Q: What is the target, and where does the binder sit?

A: It is a universal stress protein from Betaproteobacteria. The binder, a nanobody, is modelled against a helix, loop and strand near the target's C-terminus. All structures and binding effects here are predictions, not measurements.

Q: The target sequence is: MFKRILCATDGSKRSTHAVRTAAALAAGPGATLTLVHVTPDYRTPYYPDGVMIDWPSEKDYKRDCKAAAEKVFEKDVETARKEGAEAQSLHLFGDSPADQILAAAKKNKADLIVMASHGRRGFEALLLGSETQKVLAIATVPVLVVR

The starting nanobody, numbered sequentially along its chain, is: QVQLVESGGGLVQAGDSLRLSCAASGRTSGIFVMGWFRQALGKEREFVAVIYWDSGNTYYTDSVKGRFTISRDNAKNTVYLQMNSLKPEDTAVYYCARRYFSEDVILVPGEDDFYWGQGTQVTVSS

A model of the two together, with the target as the first chain:
């Protein structure tokens, strides 16, 4: 029986299905669900040719990304509640979502990671997204991939 | 069953290179990843590098990117780790590992589904 479930979410229809599945697993007594959304780190673009760019500051970038993440979490928390689970939300910044998901799973002592599939069924085509492939290759805790 | 045998460890100085090999015997087919984890004295085992056998896709821990290269030889059922520009913090027992997936795997059960080698010591002196 899984007690500390971590589910990766990006607001897509596929991730909503993963959230629903994770919530159903976490609906039992004594189980917790943590929703993780990973946003890329702030970076400034390189523009060599005099192009005038209205590029956000790091502060503005983080504010906007947090607002977007809150909208994703609002939808996913409601999805989880309908399945009988109260979800906690964890917004992270990093250029490797797989590394952030694995680190969060370790820090929160998760006993299951739930992720969506973005590709064809299973490993037959190995068309899973690169982050899911990295998690599956190296995770030392159970990983459930939801189609 | 799969048996994994590592070789190529040793004592070297900082800046040197080593090449580790891991030959697999027994089961030779299936969908799997193969690669390397390492464990320094008093620390938990950590991921170093893995390769998906069919696609050749590779993943590395950040501390070794640009210095270590994983590769495979299909005919010999062998994975290699080329370790360049070695640092004292690379000192560890290096374990070869292989993890199989079924064609329709929806659940990967975690650490217990890895096959592990016995380990080979790499020591990098200053």
């Amino acid at each position: 029986m899984f007690k500390r479930i971590l589910c990766a979410t990006d607001g897509s229809k596929r991730s909503t299905h993963a959230v629903r599945t994770a919530a159903a697993l976490a609906a039992g007594p004594g189980a917790t669900l943590t929703l993780v959304h990973v946003t890329p780190d702030y970076r400034t673009p390189y523009y060599p040719d005099g192009v005038m760019i209205d590029w956000p500051s790091e502060k503005d970038y983080k504010r906007d990304c947090k607002a977007a993440a809150e909208k994703v979490f609002e939808k996913d928390v409601e999805t989880a509640r309908k399945e009988g689970a109260e979800a906690q939300s964890l917004h992270l910044f990093g250029d490797s979502p797989a590394d952030q998901i694995l680190a969060a799973a370790k820090k929160n002592k998760a006993d299951l990671i739930v992720m969506a599939s973005h590709g064809r069924r299973g490993f037959e085509a190995l068309l899973l997204g690169s982050e899911t492939q990295k998690v599956l290759a190296i995770a030392t805790v159970p990983v459930l991939v939801v189609r | 069953q799969v048996q994994l045998v590592e070789s190529g460890g040793g004592l070297v100085q900082a800046g040197d290179s080593l090449r580790l090999s891991c030959a697999a015997s027994g089961r030779t087919s299936g969908i799997f990843v193969m690669g390397w984890f390492r464990q320094a004295l008093g620390k938990e085992r950590e991921f170093v590098a893995v390769i998906y056998w069919d696609s050749g896709n590779t993943y590395y821990t950040d501390s070794v990117k640009g210095r270590f290269t994983i590769s495979r030889d299909n005919a010999k059922n062998t994975v290699y780790l080329q370790m360049n520009s070695l640092k004292p913090e690379d000192t560890a027992v290096y374990y070869c590992a292989r993890r199989y997936f079924s064609e329709d795997v929806i659940l990967v059960p975690g650490e217990d589904d890895f096959y592990w080698g016995q380990g080979t010591q790499v020591t990098v002196s200053s």

Each step mutates the parent, the best design so far. The first puts isoleucine in place of Tyr52 in CDR2, proline in place of Arg99 and valine in place of Leu107, both in CDR3. On the target, Tyr52 contacts Leu126, Gln133 and Ala137, Arg99 hydrogen-bonds to the Leu136 and Ala139 backbone, and Leu107 meets Leu144. Does the nanobody bind more or less avidly?

A: Far less avidly, the prediction suggests, with no reliable pose. Proline cannot supply arginine's hydrogen bonds, but any of the mutations could be responsible.

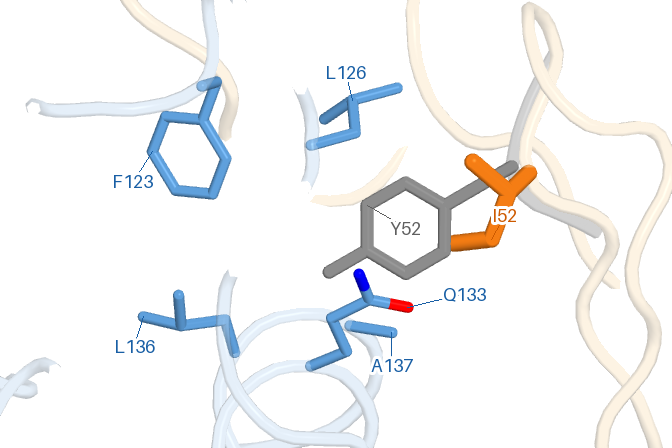
Isoleucine in place of Tyr52, overlaid on the parent's pose near target Leu126, Gln133 and Ala137, with old side chains gray, new ones orange and target residues blue in all close-ups. In every panel, a dashed line is a polar contact in that particular model; the description keeps to bonds found in a majority of the models.

Q: Phe101 in CDR3 rests against target Phe123 and Leu136. Would you expect leucine in its place to destabilise the complex?

A: Yes, it is predicted to be less stable. Leucine only grazes Leu136, while the nanobody's Val50 loses target Ile138 and its Tyr52 loses Ala137. The smaller side chain probably underfills this hydrophobic spot.

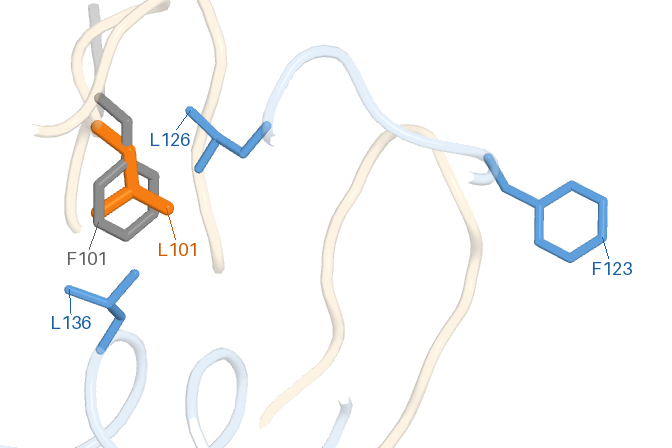
Leucine in place of Phe101, with target Phe123, Leu126 and Leu136.

Q: Phe114 in CDR3 just brushes target Ala137 and Ala139. Is the variant with leucine there predicted to be the better binder?

A: No, predicted far worse, and its placement is uncertain. Such light contacts don't explain that; perhaps the ring supports CDR3's shape.

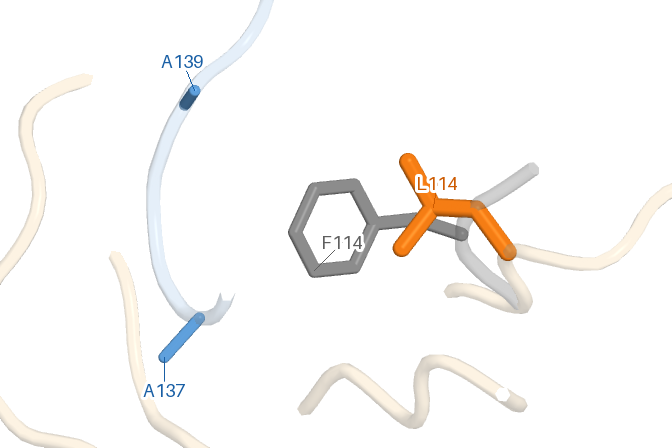
Leucine in place of Phe114, overlaid on the parent's pose near target Ala137 and Ala139.

Q: With tyrosine in place of Phe101, the ring against target Phe123 and Leu136, is binding more or less avid?

A: Less avid in the model, with no dependable pose. The ring survives, so the added hydroxyl presumably suits these nonpolar neighbours poorly.

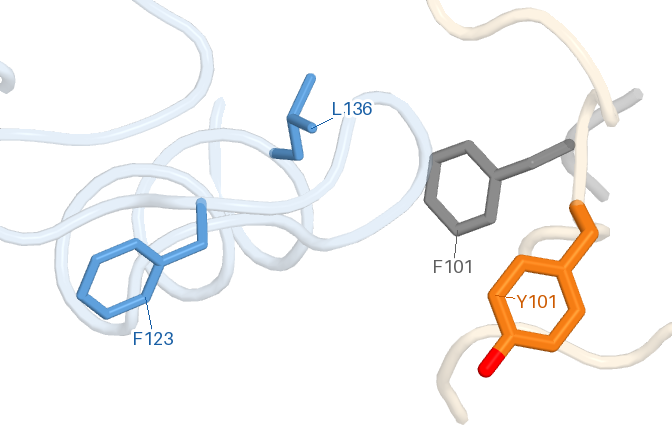
Tyrosine in place of Phe101, with target Phe123 and Leu136.

Q: Next come phenylalanine in place of Tyr59 in CDR2, tryptophan in place of Arg99 and arginine in place of Ser102 in CDR3. Tyr59 hydrogen-bonds to target Gln133 and leans on Lys134, Arg99 bonds to the target's backbone, and Ser102 skims Phe123. Would you expect destabilisation?

A: Yes, severe destabilisation is predicted, and no clear pose emerges. Lost hydrogen bonds or added bulk could account for it, but the mutations can't be separated.

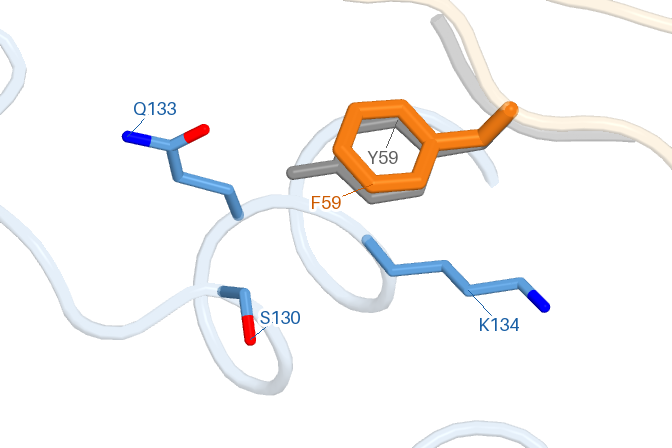
Phenylalanine in place of Tyr59, overlaid on the parent's pose near target Ser130, Gln133 and Lys134.

Q: Consider proline in place of Glu103, valine in place of Ile106 and leucine in place of Val108, all in CDR3. The originals form backbone hydrogen bonds with target Phe123, Val145 and Val143 respectively, and Val108 also contacts Leu136. Is this predicted to be the better binder?

A: No, predicted comparable, so the parent stays. Proline loses the Phe123 bond and lightly touches target Ala125 and Leu126, and CDR2 sheds some packing. Val106 and Leu108 keep their predecessors' contacts, probably because backbone pairing tolerates similar side chains.

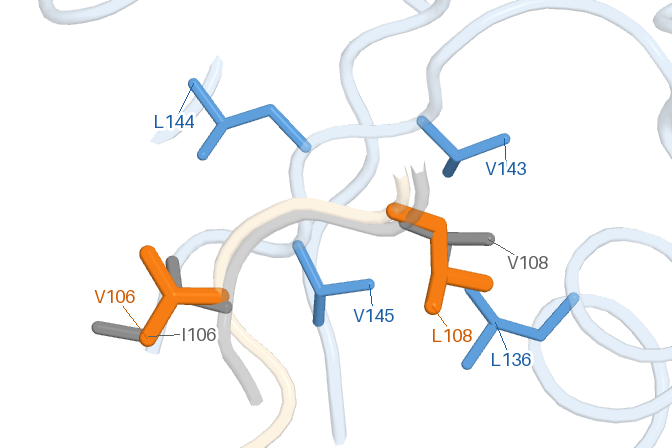
Valine in place of Ile106 and leucine in place of Val108, with target Leu136, Val143, Leu144 and Val145.

Q: After glutamine in place of Phe101, beside target Phe123 and Leu136, does the nanobody bind more or less avidly?

A: Much less avidly, by prediction, without a trustworthy pose. Together with leucine and tyrosine, this suggests the position needs something both large and fully nonpolar.

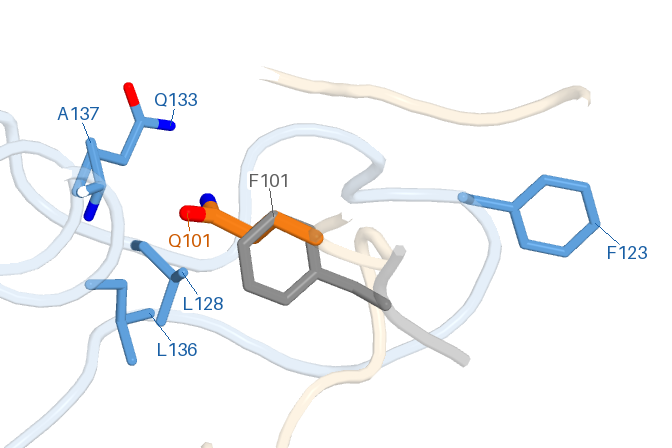
Glutamine in place of Phe101, with target Phe123, Leu128 and Leu136.

Q: Take proline in place of Val33 in CDR1, with tyrosine in place of Asp104 and valine in place of Leu107 in CDR3. Val33 sits against target Ala137, Asp104 has no lasting contact, and Leu107 meets Leu144. Would you expect a destabilised complex?

A: Yes, greatly destabilised in the prediction, with no settled pose. Proline might distort the nanobody's strand, or valine might fall short of Leu144; no mutation is isolated.

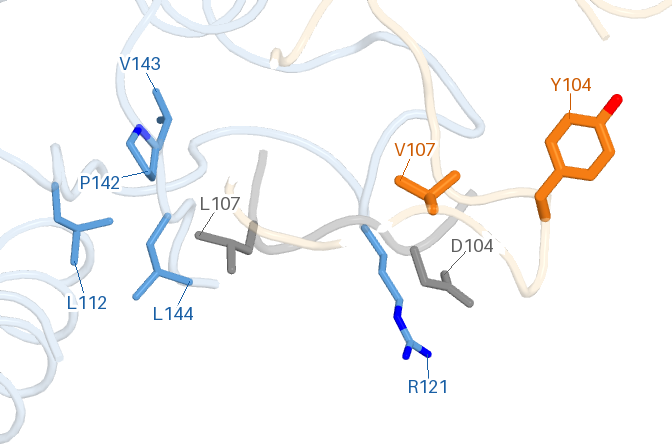
Tyrosine in place of Asp104 and valine in place of Leu107, overlaid on the parent's pose near target Arg121, Pro142 and Leu144.

Q: What about phenylalanine in place of Leu107, which lies against target Leu144? Is that predicted to be the better binder?

A: Yes, predicted better, and it becomes the parent. The ring covers target Phe2, Pro142, Val143 and Leu144, and the nanobody's Phe114 now reaches Ile138. Phenylalanine seems to fill a hydrophobic patch that leucine only partly used.

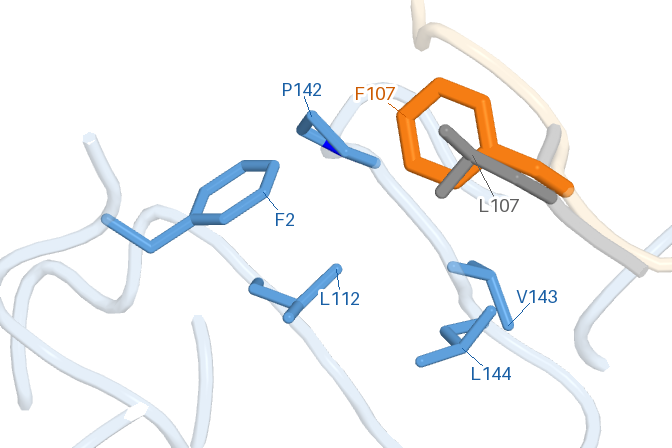
Phenylalanine in place of Leu107, with target Phe2, Pro142, Val143 and Leu144.

Q: Tyr52 hydrogen-bonds to the backbone of target Gln133 and lies against that residue and Ala137. With valine in its place, is binding more or less avid?

A: The model says far less avid, and cannot place the nanobody with confidence. Valine lacks both the reach and the hydroxyl that probably hold CDR2 against the helix.

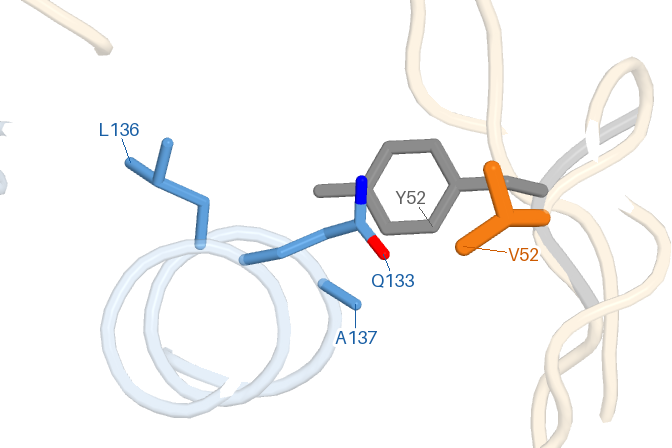
Valine in place of Tyr52, with target Gln133, Leu136 and Ala137.

Q: Now glycine goes in place of Asn57 in CDR2, alanine in place of Gly110 and aspartate in place of Glu111 in CDR3. Asn57 hydrogen-bonds to target Gln133, Gly110 skirts the loop from Ala139 to Pro142, and Glu111 rests on Thr140, bonding backbone to backbone. Would you expect destabilisation?

A: Yes, a large loss of stability is predicted, leaving the pose unresolved. A methyl at 110 might crowd the target's loop, though the other mutations may matter as much.

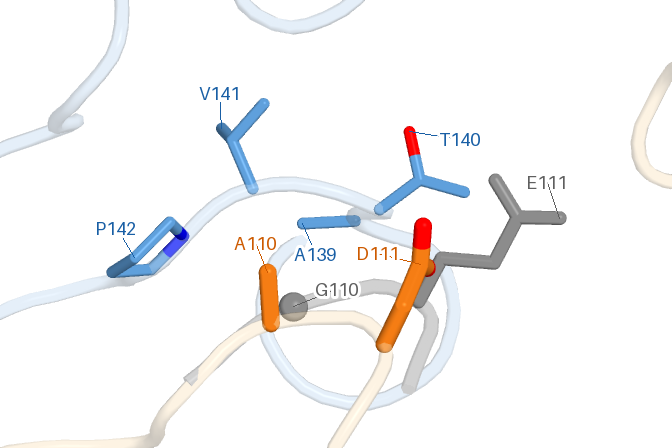
Alanine in place of Gly110 and aspartate in place of Glu111, with target Ala139, Thr140, Val141 and Pro142.

Q: Another step combines phenylalanine in place of Tyr52, glutamine in place of Asp104 and tryptophan in place of Gly110. Tyr52 holds target Gln133 and Ala137, Asp104 now grazes Arg147, and Gly110 borders the loop around Thr140. Is this predicted to be the better binder?

A: No, predicted much worse, with no convincing pose. The missing hydroxyl or tryptophan's bulk could be the cause, but the blame can't be divided.

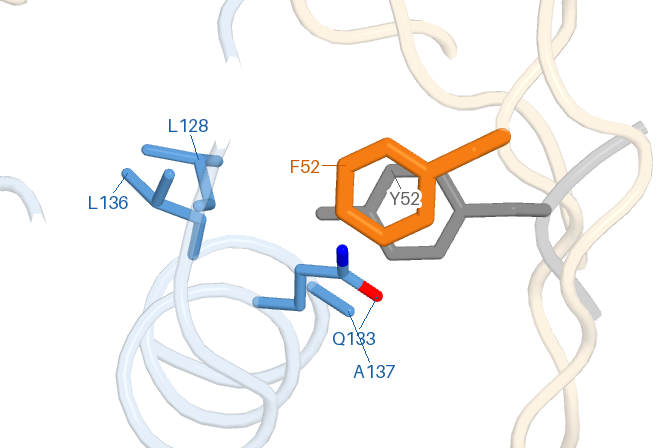
Phenylalanine in place of Tyr52, with target Gln133, Leu136 and Ala137.

Q: In CDR3, take glutamine in place of Ile106, isoleucine in place of Val108 and glycine in place of Pro109. Ile106 and Val108 pair with the backbone of target Val145 and Val143, Val108 also meets Leu136, and Pro109 brushes Pro142. Is binding more or less avid?

A: More avid, the prediction indicates, and all three are carried forward. The pairing persists, Ile108 adds packing against Val143, and Gly109 still brushes Pro142. The nanobody's Val105 gains a backbone hydrogen bond to target Arg147. CDR3 may lie better along the strand, though no single mutation earns the credit.

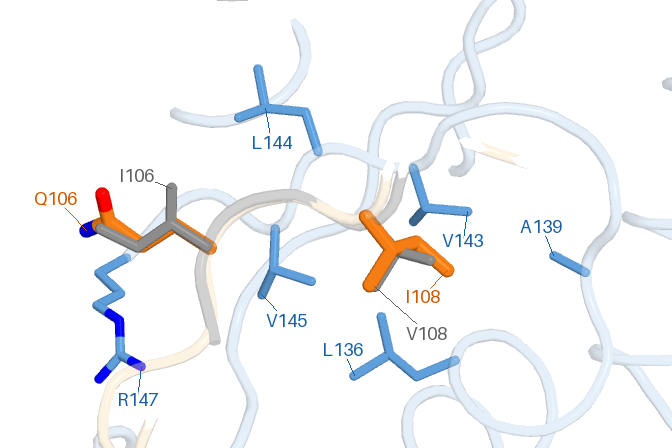
Isoleucine in place of Val108 and glutamine in place of Ile106, with target Leu136, Val143, Val145 and Arg147.

Q: In this parent, Glu103 has no persistent target contact. Would you expect arginine in its place to destabilise the complex?

A: No, the complex is predicted to be stabilised, making this the new parent. Arginine finds no stable partner either. The nanobody's Tyr59 gains target Ala137 while its Val50 loses Ile138, so the contacts don't explain the gain.

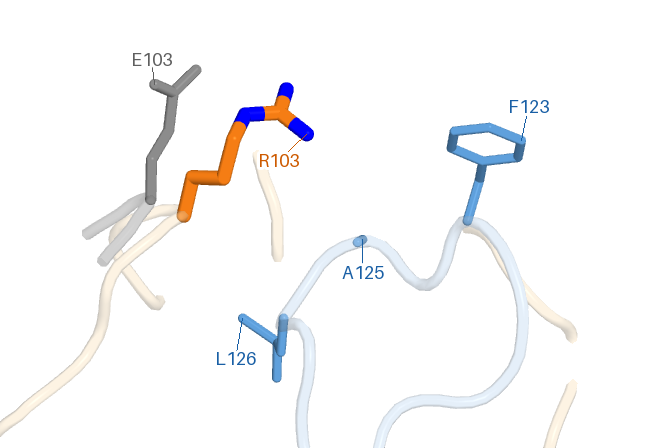
Arginine in place of Glu103, with target Phe123, Ala125 and Leu126.

Q: Ile108 nestles against target Leu136 and Val143 and pairs with the Val143 backbone. Is the variant with valine in its place predicted to be the better binder?

A: No, predicted comparable, so isoleucine stays. Valine makes the same contacts, hinting that the earlier gain owed more to the nanobody's Gln106 or Gly109.

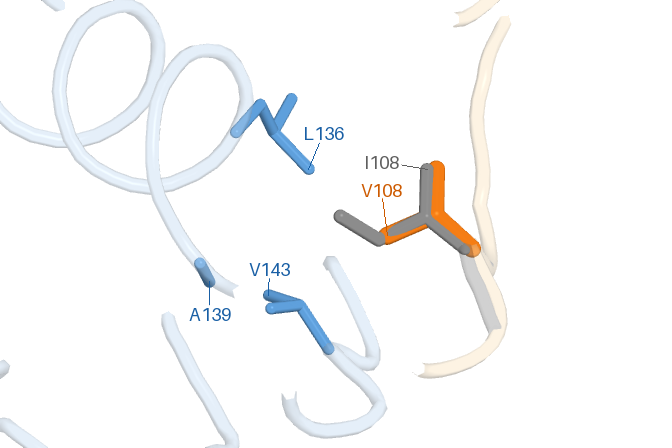
Valine in place of Ile108, with target Leu136, Ala139 and Val143.

Q: Which design is best overall?

A: The one carrying Arg103, Gln106, Phe107, Ile108 and Gly109. It is predicted to bind far better than the start, with a confidently modelled interface.

Its sequence is: QVQLVESGGGLVQAGDSLRLSCAASGRTSGIFVMGWFRQALGKEREFVAVIYWDSGNTYYTDSVKGRFTISRDNAKNTVYLQMNSLKPEDTAVYYCARRYFSRDVQFIGGEDDFYWGQGTQVTVSS

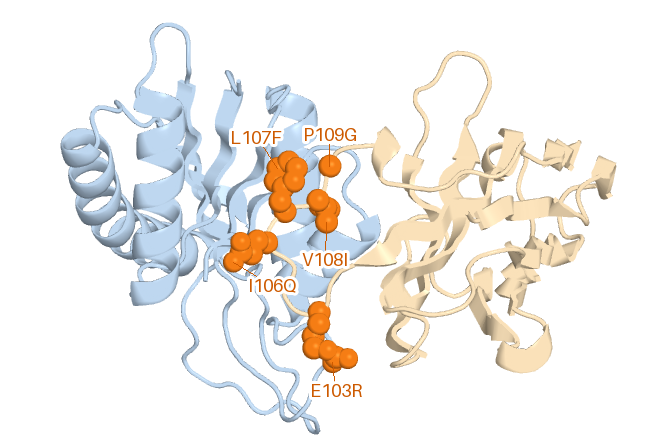
The whole final complex, with the target pale blue, the nanobody pale orange and the side chains that differ from the start as orange spheres.

Q: What does this target want from a binder?

A: The predictions favor a CDR3 that pairs with the target's strand at Val143 and Val145, through binder positions 108 and 106. Position 106 accepts polar or aliphatic side chains, and 108 suits a branched hydrophobe against target Leu136. Between them, phenylalanine at 107 covers the patch around target Phe2 and Leu144.

Along the helix, they favor the binder's Tyr52 against target Gln133 and Ala137, and its Phe101 against Leu136. Its Phe114 is worth keeping too, and arginine is preferred to glutamate at 103, both for unclear reasons.

They disfavor shrinking those aromatic residues or adding polarity at 101. Replacing the binder's Arg99, which bonds to the target's backbone, or enlarging its Gly110 also looks risky, though those mutations appear only in combinations.